# Side-chain changes in a minibinder against a PaaI family thioesterase

The binder covered a surface of this bacterial PaaI family thioesterase made up of one face of a helix, the strands on either side of it and some nearby loops. It was a 77-residue minibinder that met the target with its first and fourth helices.

Target sequence: VSAEKCQLTLTVKDVHKQPYGLVHGGLNGVLIETACSLGANENVPENTFAVGIDLQVNHLRSVHDGSLTVIATPDHSGKTLQVWEAKIYNADHQLTSVGRCTLTNK

Starting binder sequence: HRRSLGMTLQELFELPVDLYIEYDRGRLDVEEIVERVERRVPIDDGIRRAFREDLERVDSLSSFILAFVKLYRDLRR

Predicted complex (target, then binder):
């Protein structure tokens, strides 16, 4: 994770082994906002935090198992606002979701 | 800056995703989240208290992620 890029990898199978049942359909949004927020918070001074205030997600391809790779990169890094975009790929390198997160620096 | 916490940086940054899903569905409370984090990364009493307080104020995915951002910054010091 850095100010220029946040990359996360998640194995979908680990989620299905939880005793609480199935992961709900919001996984893409959680992955995208988490990756964007972690990257954005490397891009602010230590006593400042970037907090997500808007999230947009497109669900492009179904995923049922295997690993997912989330890559978040900045589009804009201003004093008050940051805009990050993220893309999710499956193990075959196919794009499964894209999104954008707007954060406010506090 | 070096992590001696027994997990990779990637594993540390992936932890909020799994925990939020269970938390949002009401399947974890704050104490259980703290316990799961401590299994992965030992934290001192001061950091644990701050993290617990942040988790008790969570009202969204954004505030949940922020609690972990603050935790990770404390661990780097």

All structures and outcomes here were predicted computationally, and none was tested by experiment. Each mutant was made from the best binder at that point, called the parent sequence, and compared with it.

## The fourth helix and the target's central helix

The complex with the binder bearing Arg73 to Trp was predicted to be looser than with the parent sequence. Arg73, late in the fourth helix, had hydrogen bonded to the backbone of the target's Asn41, Glu46 and Thr48 while lying against Phe49. Tryptophan kept only the Phe49 contact, although the binder's Ile21 newly touched the target's His16. An indole probably could not replace a guanidinium group as a donor to several backbone carbonyls.

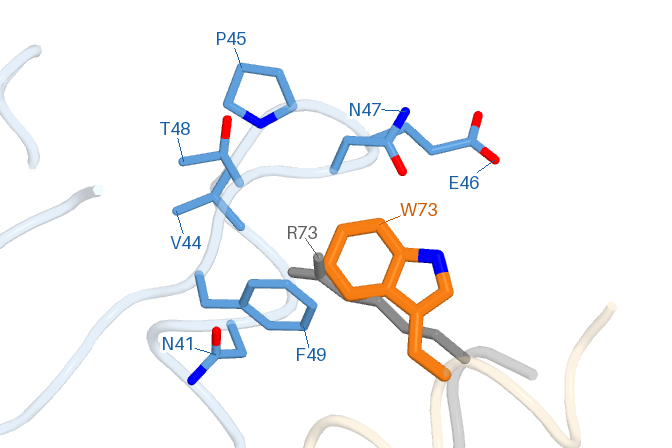
Arg73 to Trp near the target's Asn41, Glu46, Thr48 and Phe49, with the old side chain gray, the new one orange and target residues blue. Dashes in these pictures mark polar contacts in a single prediction; only those that persist from model to model count as bonds in the text.

Val17 to Met, in the first helix, was computed to be unfavorable. Valine had rested on the target's Val30 and Leu31, and methionine also reached Leu27. The binder's Leu9 gained the target's Leu8, but in the fourth helix Leu61, Val69 and Arg73 lost contacts with the target's Glu33, Phe49 and Asn41, respectively. The longer side chain may have shifted how the binder sat.

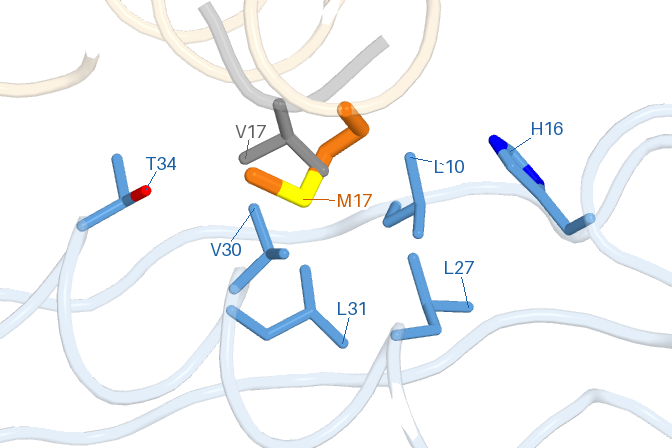
Val17 to Met beside the target's Leu27, Val30 and Leu31.

The Tyr72 to Asp mutant showed improved predicted binding and became the parent sequence. Neither residue at this fourth-helix position held a steady contact with the target, so the contacts did not explain the gain.

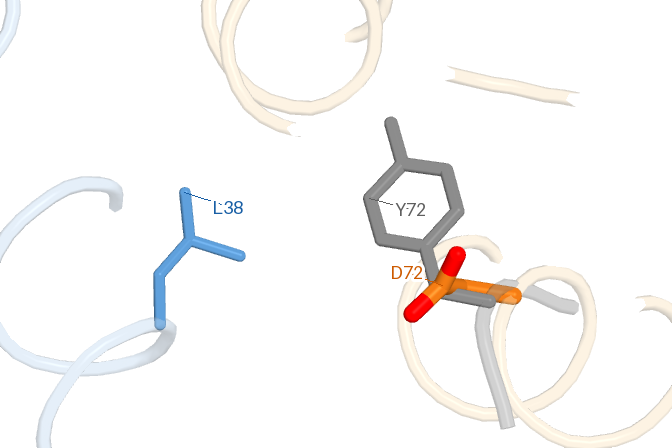
Tyr72 to Asp, with the target's Leu38.

With Gln10 to Ser and Phe13 to Leu, both in the first helix, the binder was expected to underperform the parent sequence. Gln10 had hydrogen bonded to the backbone of the target's Thr9, which serine did not do. Phe13 had spanned the target's Leu8, Leu31, Thr34, Ala35, Leu38 and Val70, while leucine retained only Leu38. The binder's Ile65 gained the target's Ser37, but Ser62 and Leu66 lost packing against the target's Gly52 and Val51. Underfilling a broad hydrophobic patch was a plausible cause, though the changes were not separated.

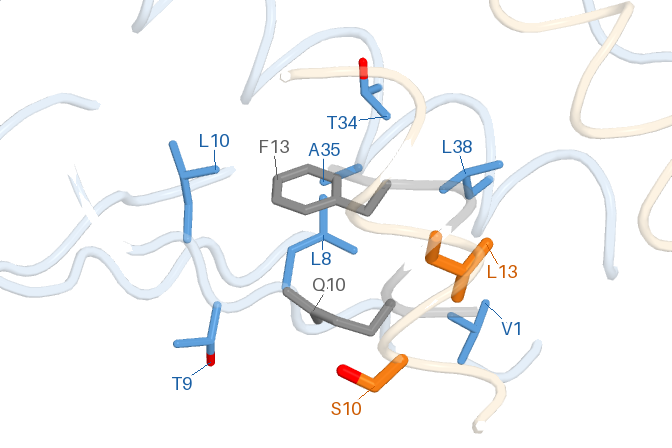
Gln10 to Ser and Phe13 to Leu near the target's Leu8, Thr9, Thr34, Ala35 and Leu38.

For predicted binding, Val69 to Met was beneficial, and it was carried forward. From the fourth helix, valine had touched the target's Asn41 and Phe49, and methionine added Leu38. A larger hydrophobic side chain probably filled this space better, even though the binder's Arg73 gave up its hydrogen bonds to the target's Asn41.

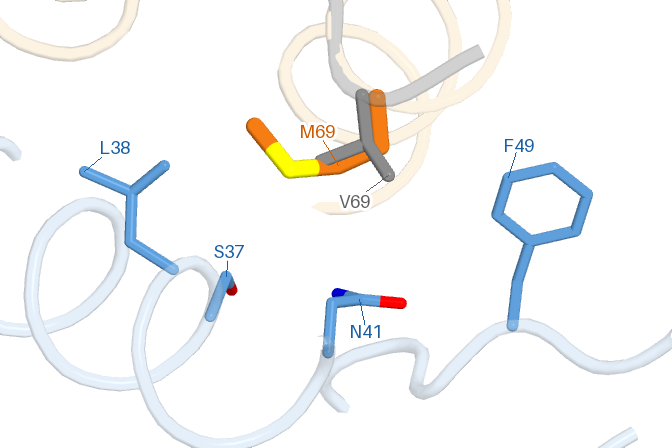
Val69 to Met among the target's Ser37, Leu38, Asn41 and Phe49.

Gln10 to Asn gave a complex that was modelled as looser than that of the parent sequence. Both amides hydrogen bonded to the backbone of the target's Thr9, so no lost contact accounted for the result. The shorter side chain may have reached the strand with poorer geometry.

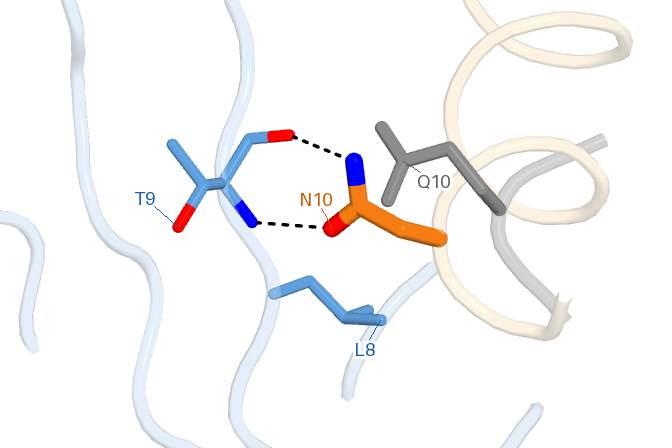
Gln10 to Asn beside the target's Leu8 and Thr9.

## Around the target's Val30, Glu33 and Thr34

Ile65 to Lys with Lys70 to Tyr was predicted to be strongly unfavorable. In the fourth helix, Ile65 had lain against the target's Glu33 and Thr34, and Lys70 against Phe49. The mutant could not be placed reliably on the target, leaving its contacts unknown. Burying a charge at position 65 may have been costly, but the tyrosine could also have contributed.

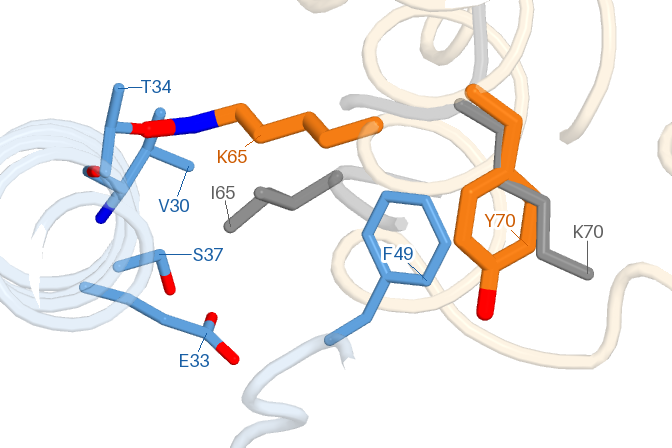
Ile65 to Lys and Lys70 to Tyr, with the target's Glu33, Thr34 and Phe49.

The mutant combining Tyr20 to Met and Leu61 to Asn showed reduced binding in the model. Methionine preserved the contact that Tyr20 had made from the first helix to the target's Val30. In the fourth helix, asparagine only grazed the target's Val30 and Glu33, where leucine had been well seated. This suggested a loss of nonpolar packing at position 61, without clearing the other change.

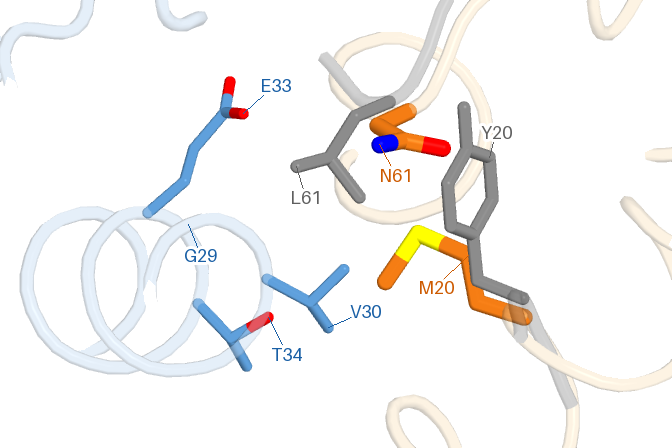
Tyr20 to Met and Leu61 to Asn around the target's Val30 and Glu33.

With Ile65 to Ala, the binder was expected to fall far behind the parent sequence. Alanine lost the target's Glu33 and scarcely reached Thr34. Its methyl group probably left a gap where isoleucine had covered the carbon atoms of these polar side chains.

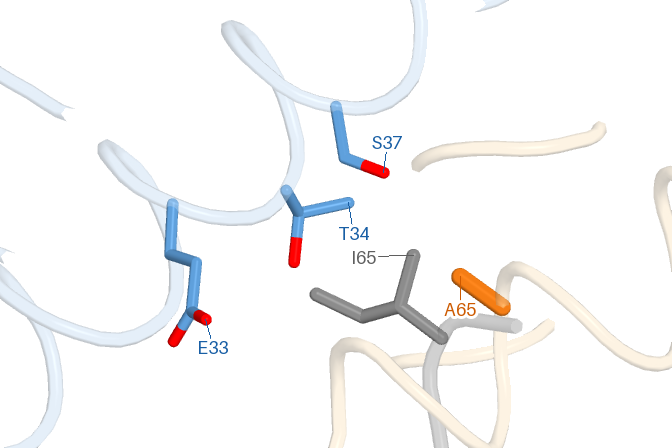
Ile65 to Ala facing the target's Glu33, Thr34 and Ser37.

Together, Leu61 to Arg and Ile65 to Phe were highly detrimental to predicted binding. Arginine kept leucine's contacts with the target's Val30 and Glu33 and added a salt bridge to Glu33. Phenylalanine retained the target's Thr34 but traded Glu33 for Val30. The binder's Leu9 and Phe13 also lost the target's Leu8 and Val70, respectively. The added bulk may have displaced the binder, and the salt bridge did not rescue the pair.

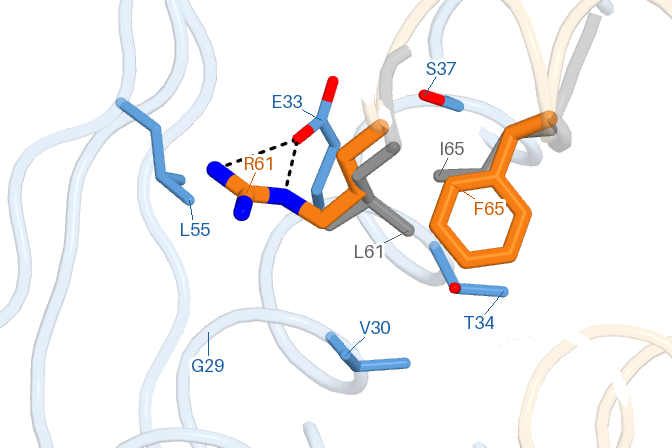
Leu61 to Arg and Ile65 to Phe against the target's Val30, Glu33 and Thr34.

## The rim near the target's Val15

The complex bearing Arg25 to Asp was predicted to be about as tight as with the parent sequence, which was retained. Arg25, at the end of the first helix, had hydrogen bonded to the backbone of the target's Val15 and Lys17. Aspartate bonded to the target's His24 instead. Tolerance of a charge reversal suggested that these rim contacts were interchangeable or contributed little.

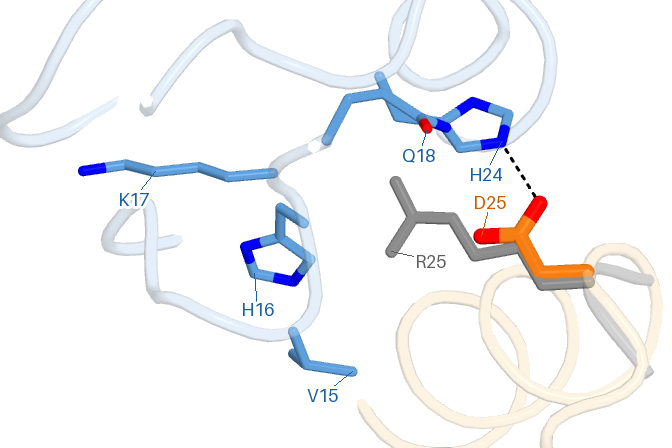
Arg25 to Asp near the target's Val15, Lys17 and His24.

Glu22 to Met had no clear computed effect and was not kept. Both side chains leaned from the first helix onto the target's Val15, and in the mutant the binder's Arg73 also touched the target's Glu46. The Val15 contact apparently needed no charge and gained little from a more hydrophobic partner.

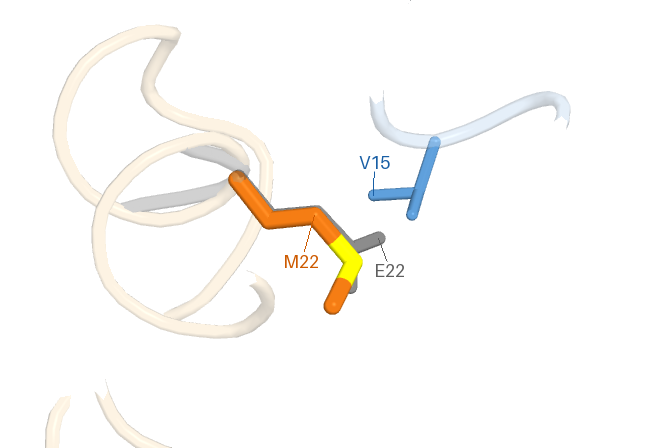
Glu22 to Met beside the target's Val15.

The Asp18 to Tyr mutant showed greatly reduced predicted binding. Asp18, in the first helix, had formed a salt bridge with the target's Lys13 and a hydrogen bond with His16. Tyrosine found no lasting contact, and the binder's Phe13 lost the target's Val70. The short carboxylate probably anchored this end of the interface in a way that a bulky, neutral ring could not.

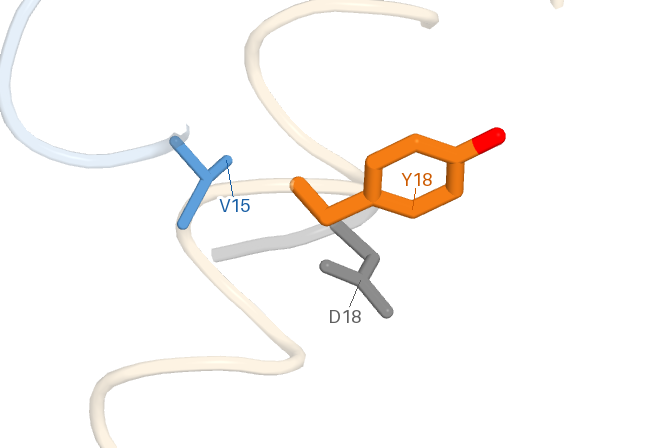
Asp18 to Tyr, with the old binder laid onto the new pose and the target's Val15 drawn.

## Along the target's helix from Val30 to Asn41

With Leu61 to Thr, the binder was expected to bind less well than the parent sequence. Threonine still touched the target's Val30 but no longer reached Glu33. As with asparagine in the earlier pair, a more polar side chain seemed to cover this surface less well than leucine.

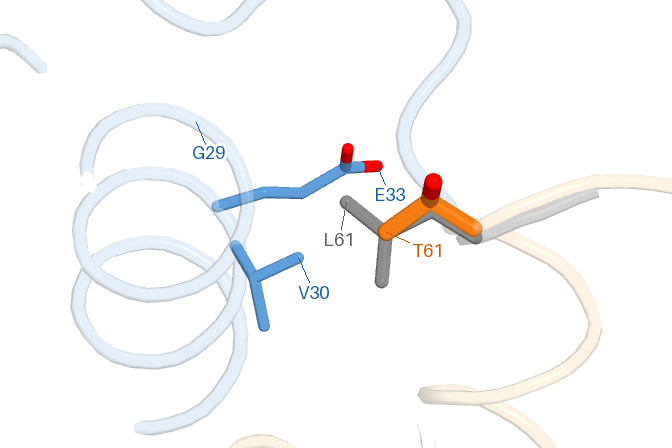
Leu61 to Thr near the target's Gly29, Val30 and Glu33.

For predicted binding, Met69 to Ile was neutral, and methionine stayed. Isoleucine kept the target's Asn41 and Phe49 and exchanged Leu38 for Ser37, while the binder's Arg73 regained a hydrogen bond to the target's Asn41. The site therefore seemed to reward a hydrophobic residue larger than valine without requiring the Leu38 contact itself.

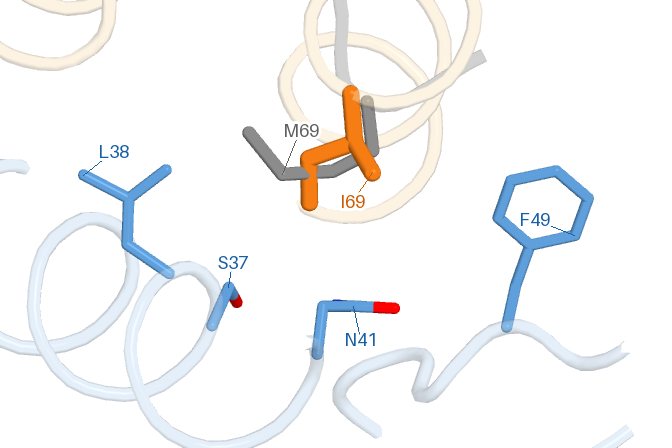
Met69 to Ile among the target's Ser37, Leu38, Asn41 and Phe49.

Tyr20 to Lys with Leu61 to Ile gave a far looser modelled complex than the parent sequence. Lysine lost tyrosine's contact with the target's Val30, whereas isoleucine kept leucine's contacts with Val30 and Glu33. Uncovering Val30 was a likely cause, although isoleucine's different branching could also have mattered.

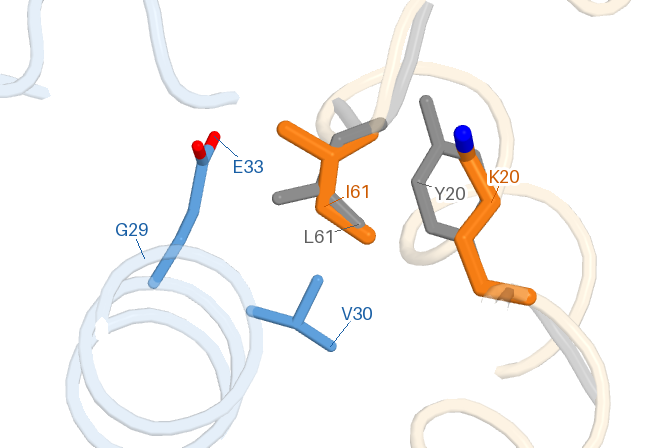
Tyr20 to Lys and Leu61 to Ile around the target's Val30 and Glu33.

## The first helix and the polar edges

Pro16 to Ile with Arg25 to Gly was computed to be favorable, and both changes entered the parent sequence. Proline had only brushed the target's Thr34, while isoleucine settled against it and may also have regularized the first helix. Glycine gave up arginine's backbone hydrogen bonds to the target's Val15 and Lys17. The binder's Gln10 gained packing against the target's Leu8 and Thr9 and a further hydrogen bond to Thr9, while Leu9 lost the target's Leu8. Isoleucine was the more plausible source of the gain, but neither change was tested alone.

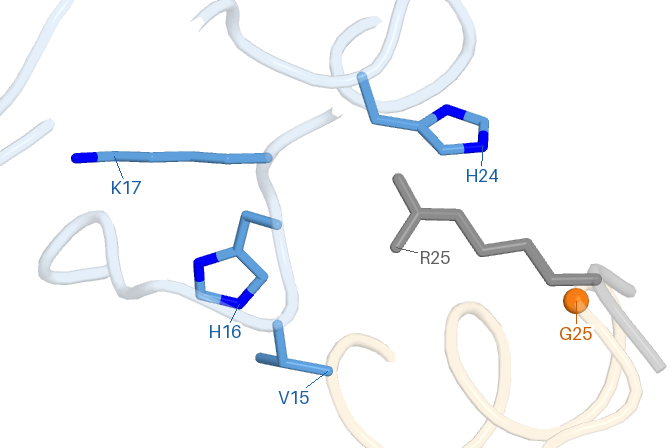
Arg25 to Gly near the target's Val15, His16, Lys17 and His24.

The Gly25 to Asp mutant showed essentially unchanged predicted binding and was not adopted. Where glycine had no steady contact, aspartate hydrogen bonded to the target's His24. The binder's Ile21 also met that histidine and Arg27 bonded to the backbone of the target's Val15, while Gln10 lost packing against the target's Thr9. Position 25 again appeared permissive, which indirectly supported Ile16 as the useful part of the preceding pair.

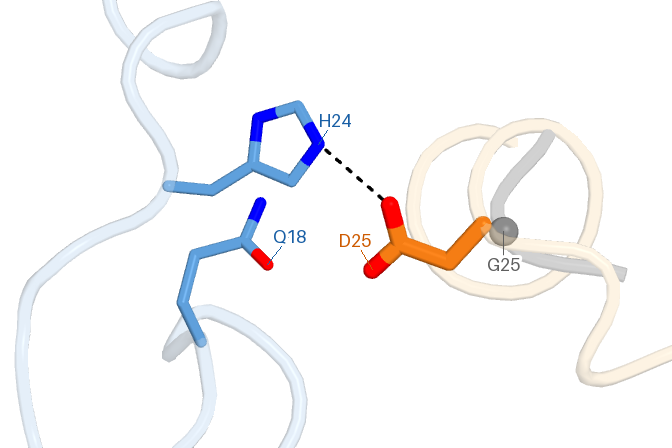
Gly25 to Asp near the target's Gln18 and His24.

With Gly25 to Asp and Ser62 to Ala, the binder was expected to track the parent sequence closely, and neither change was kept. Aspartate again bonded to the target's His24, with the same new contacts from the binder's Ile21 and Arg27. In the fourth helix, alanine still sat against the target's Gly52 but lacked serine's hydrogen bonds to Glu33 and the Gly52 backbone. Since Gly25 to Asp alone had been neutral, those bonds appeared dispensable.

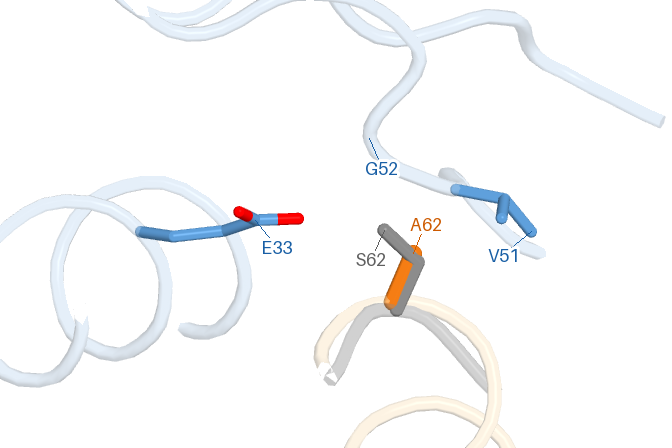
Ser62 to Ala beside the target's Glu33, Val51 and Gly52.

## The resulting complex and the target's preferences

The best design carried Pro16 to Ile, Arg25 to Gly, Val69 to Met and Tyr72 to Asp. It was predicted to bind far better than the starting binder, with a confidently modelled interface.

Final binder sequence: HRRSLGMTLQELFELIVDLYIEYDGGRLDVEEIVERVERRVPIDDGIRRAFREDLERVDSLSSFILAFMKLDRDLRR

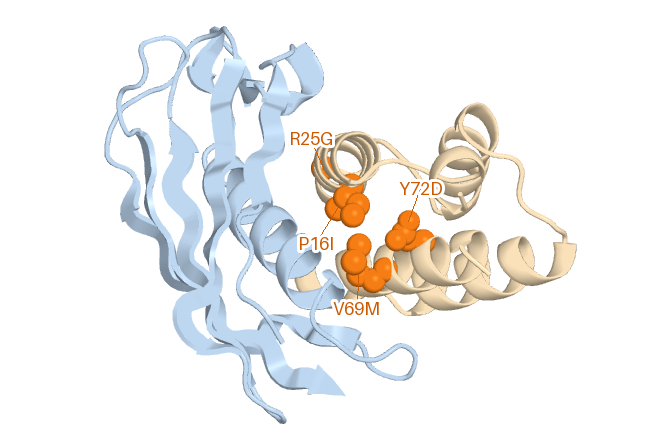
The final complex, with the target pale blue, the binder pale orange and the side chains that differ from the start shown as orange spheres.

The predictions favored well-fitted hydrophobic side chains along the target's helix from Val30 to Asn41. On the binder, that meant Ile65 against the target's Glu33 and Thr34, Leu61 against Val30, valine rather than methionine at position 17, and methionine or isoleucine at position 69 beside the target's Phe49. Paired changes gave less direct support to the binder's Phe13, Ile16 and Tyr20.

Around this core, the predictions favored the binder's Asp18 for the target's Lys13 and His16, Arg73 for the loop backbone at Glu46 and Thr48, and Gln10 for the strand at Thr9. Aspartate was preferred to tyrosine at binder position 72 for reasons that remained unclear, while positions 22, 25 and 62 tolerated the changes tried.

The changes to avoid, by these predictions, were shrinking Ile65, replacing Asp18 or Arg73 with an aromatic ring, shortening Gln10 and making position 61 small and polar. Every pair that put a positive charge at position 20, 61 or 65 was also predicted to bind much more weakly.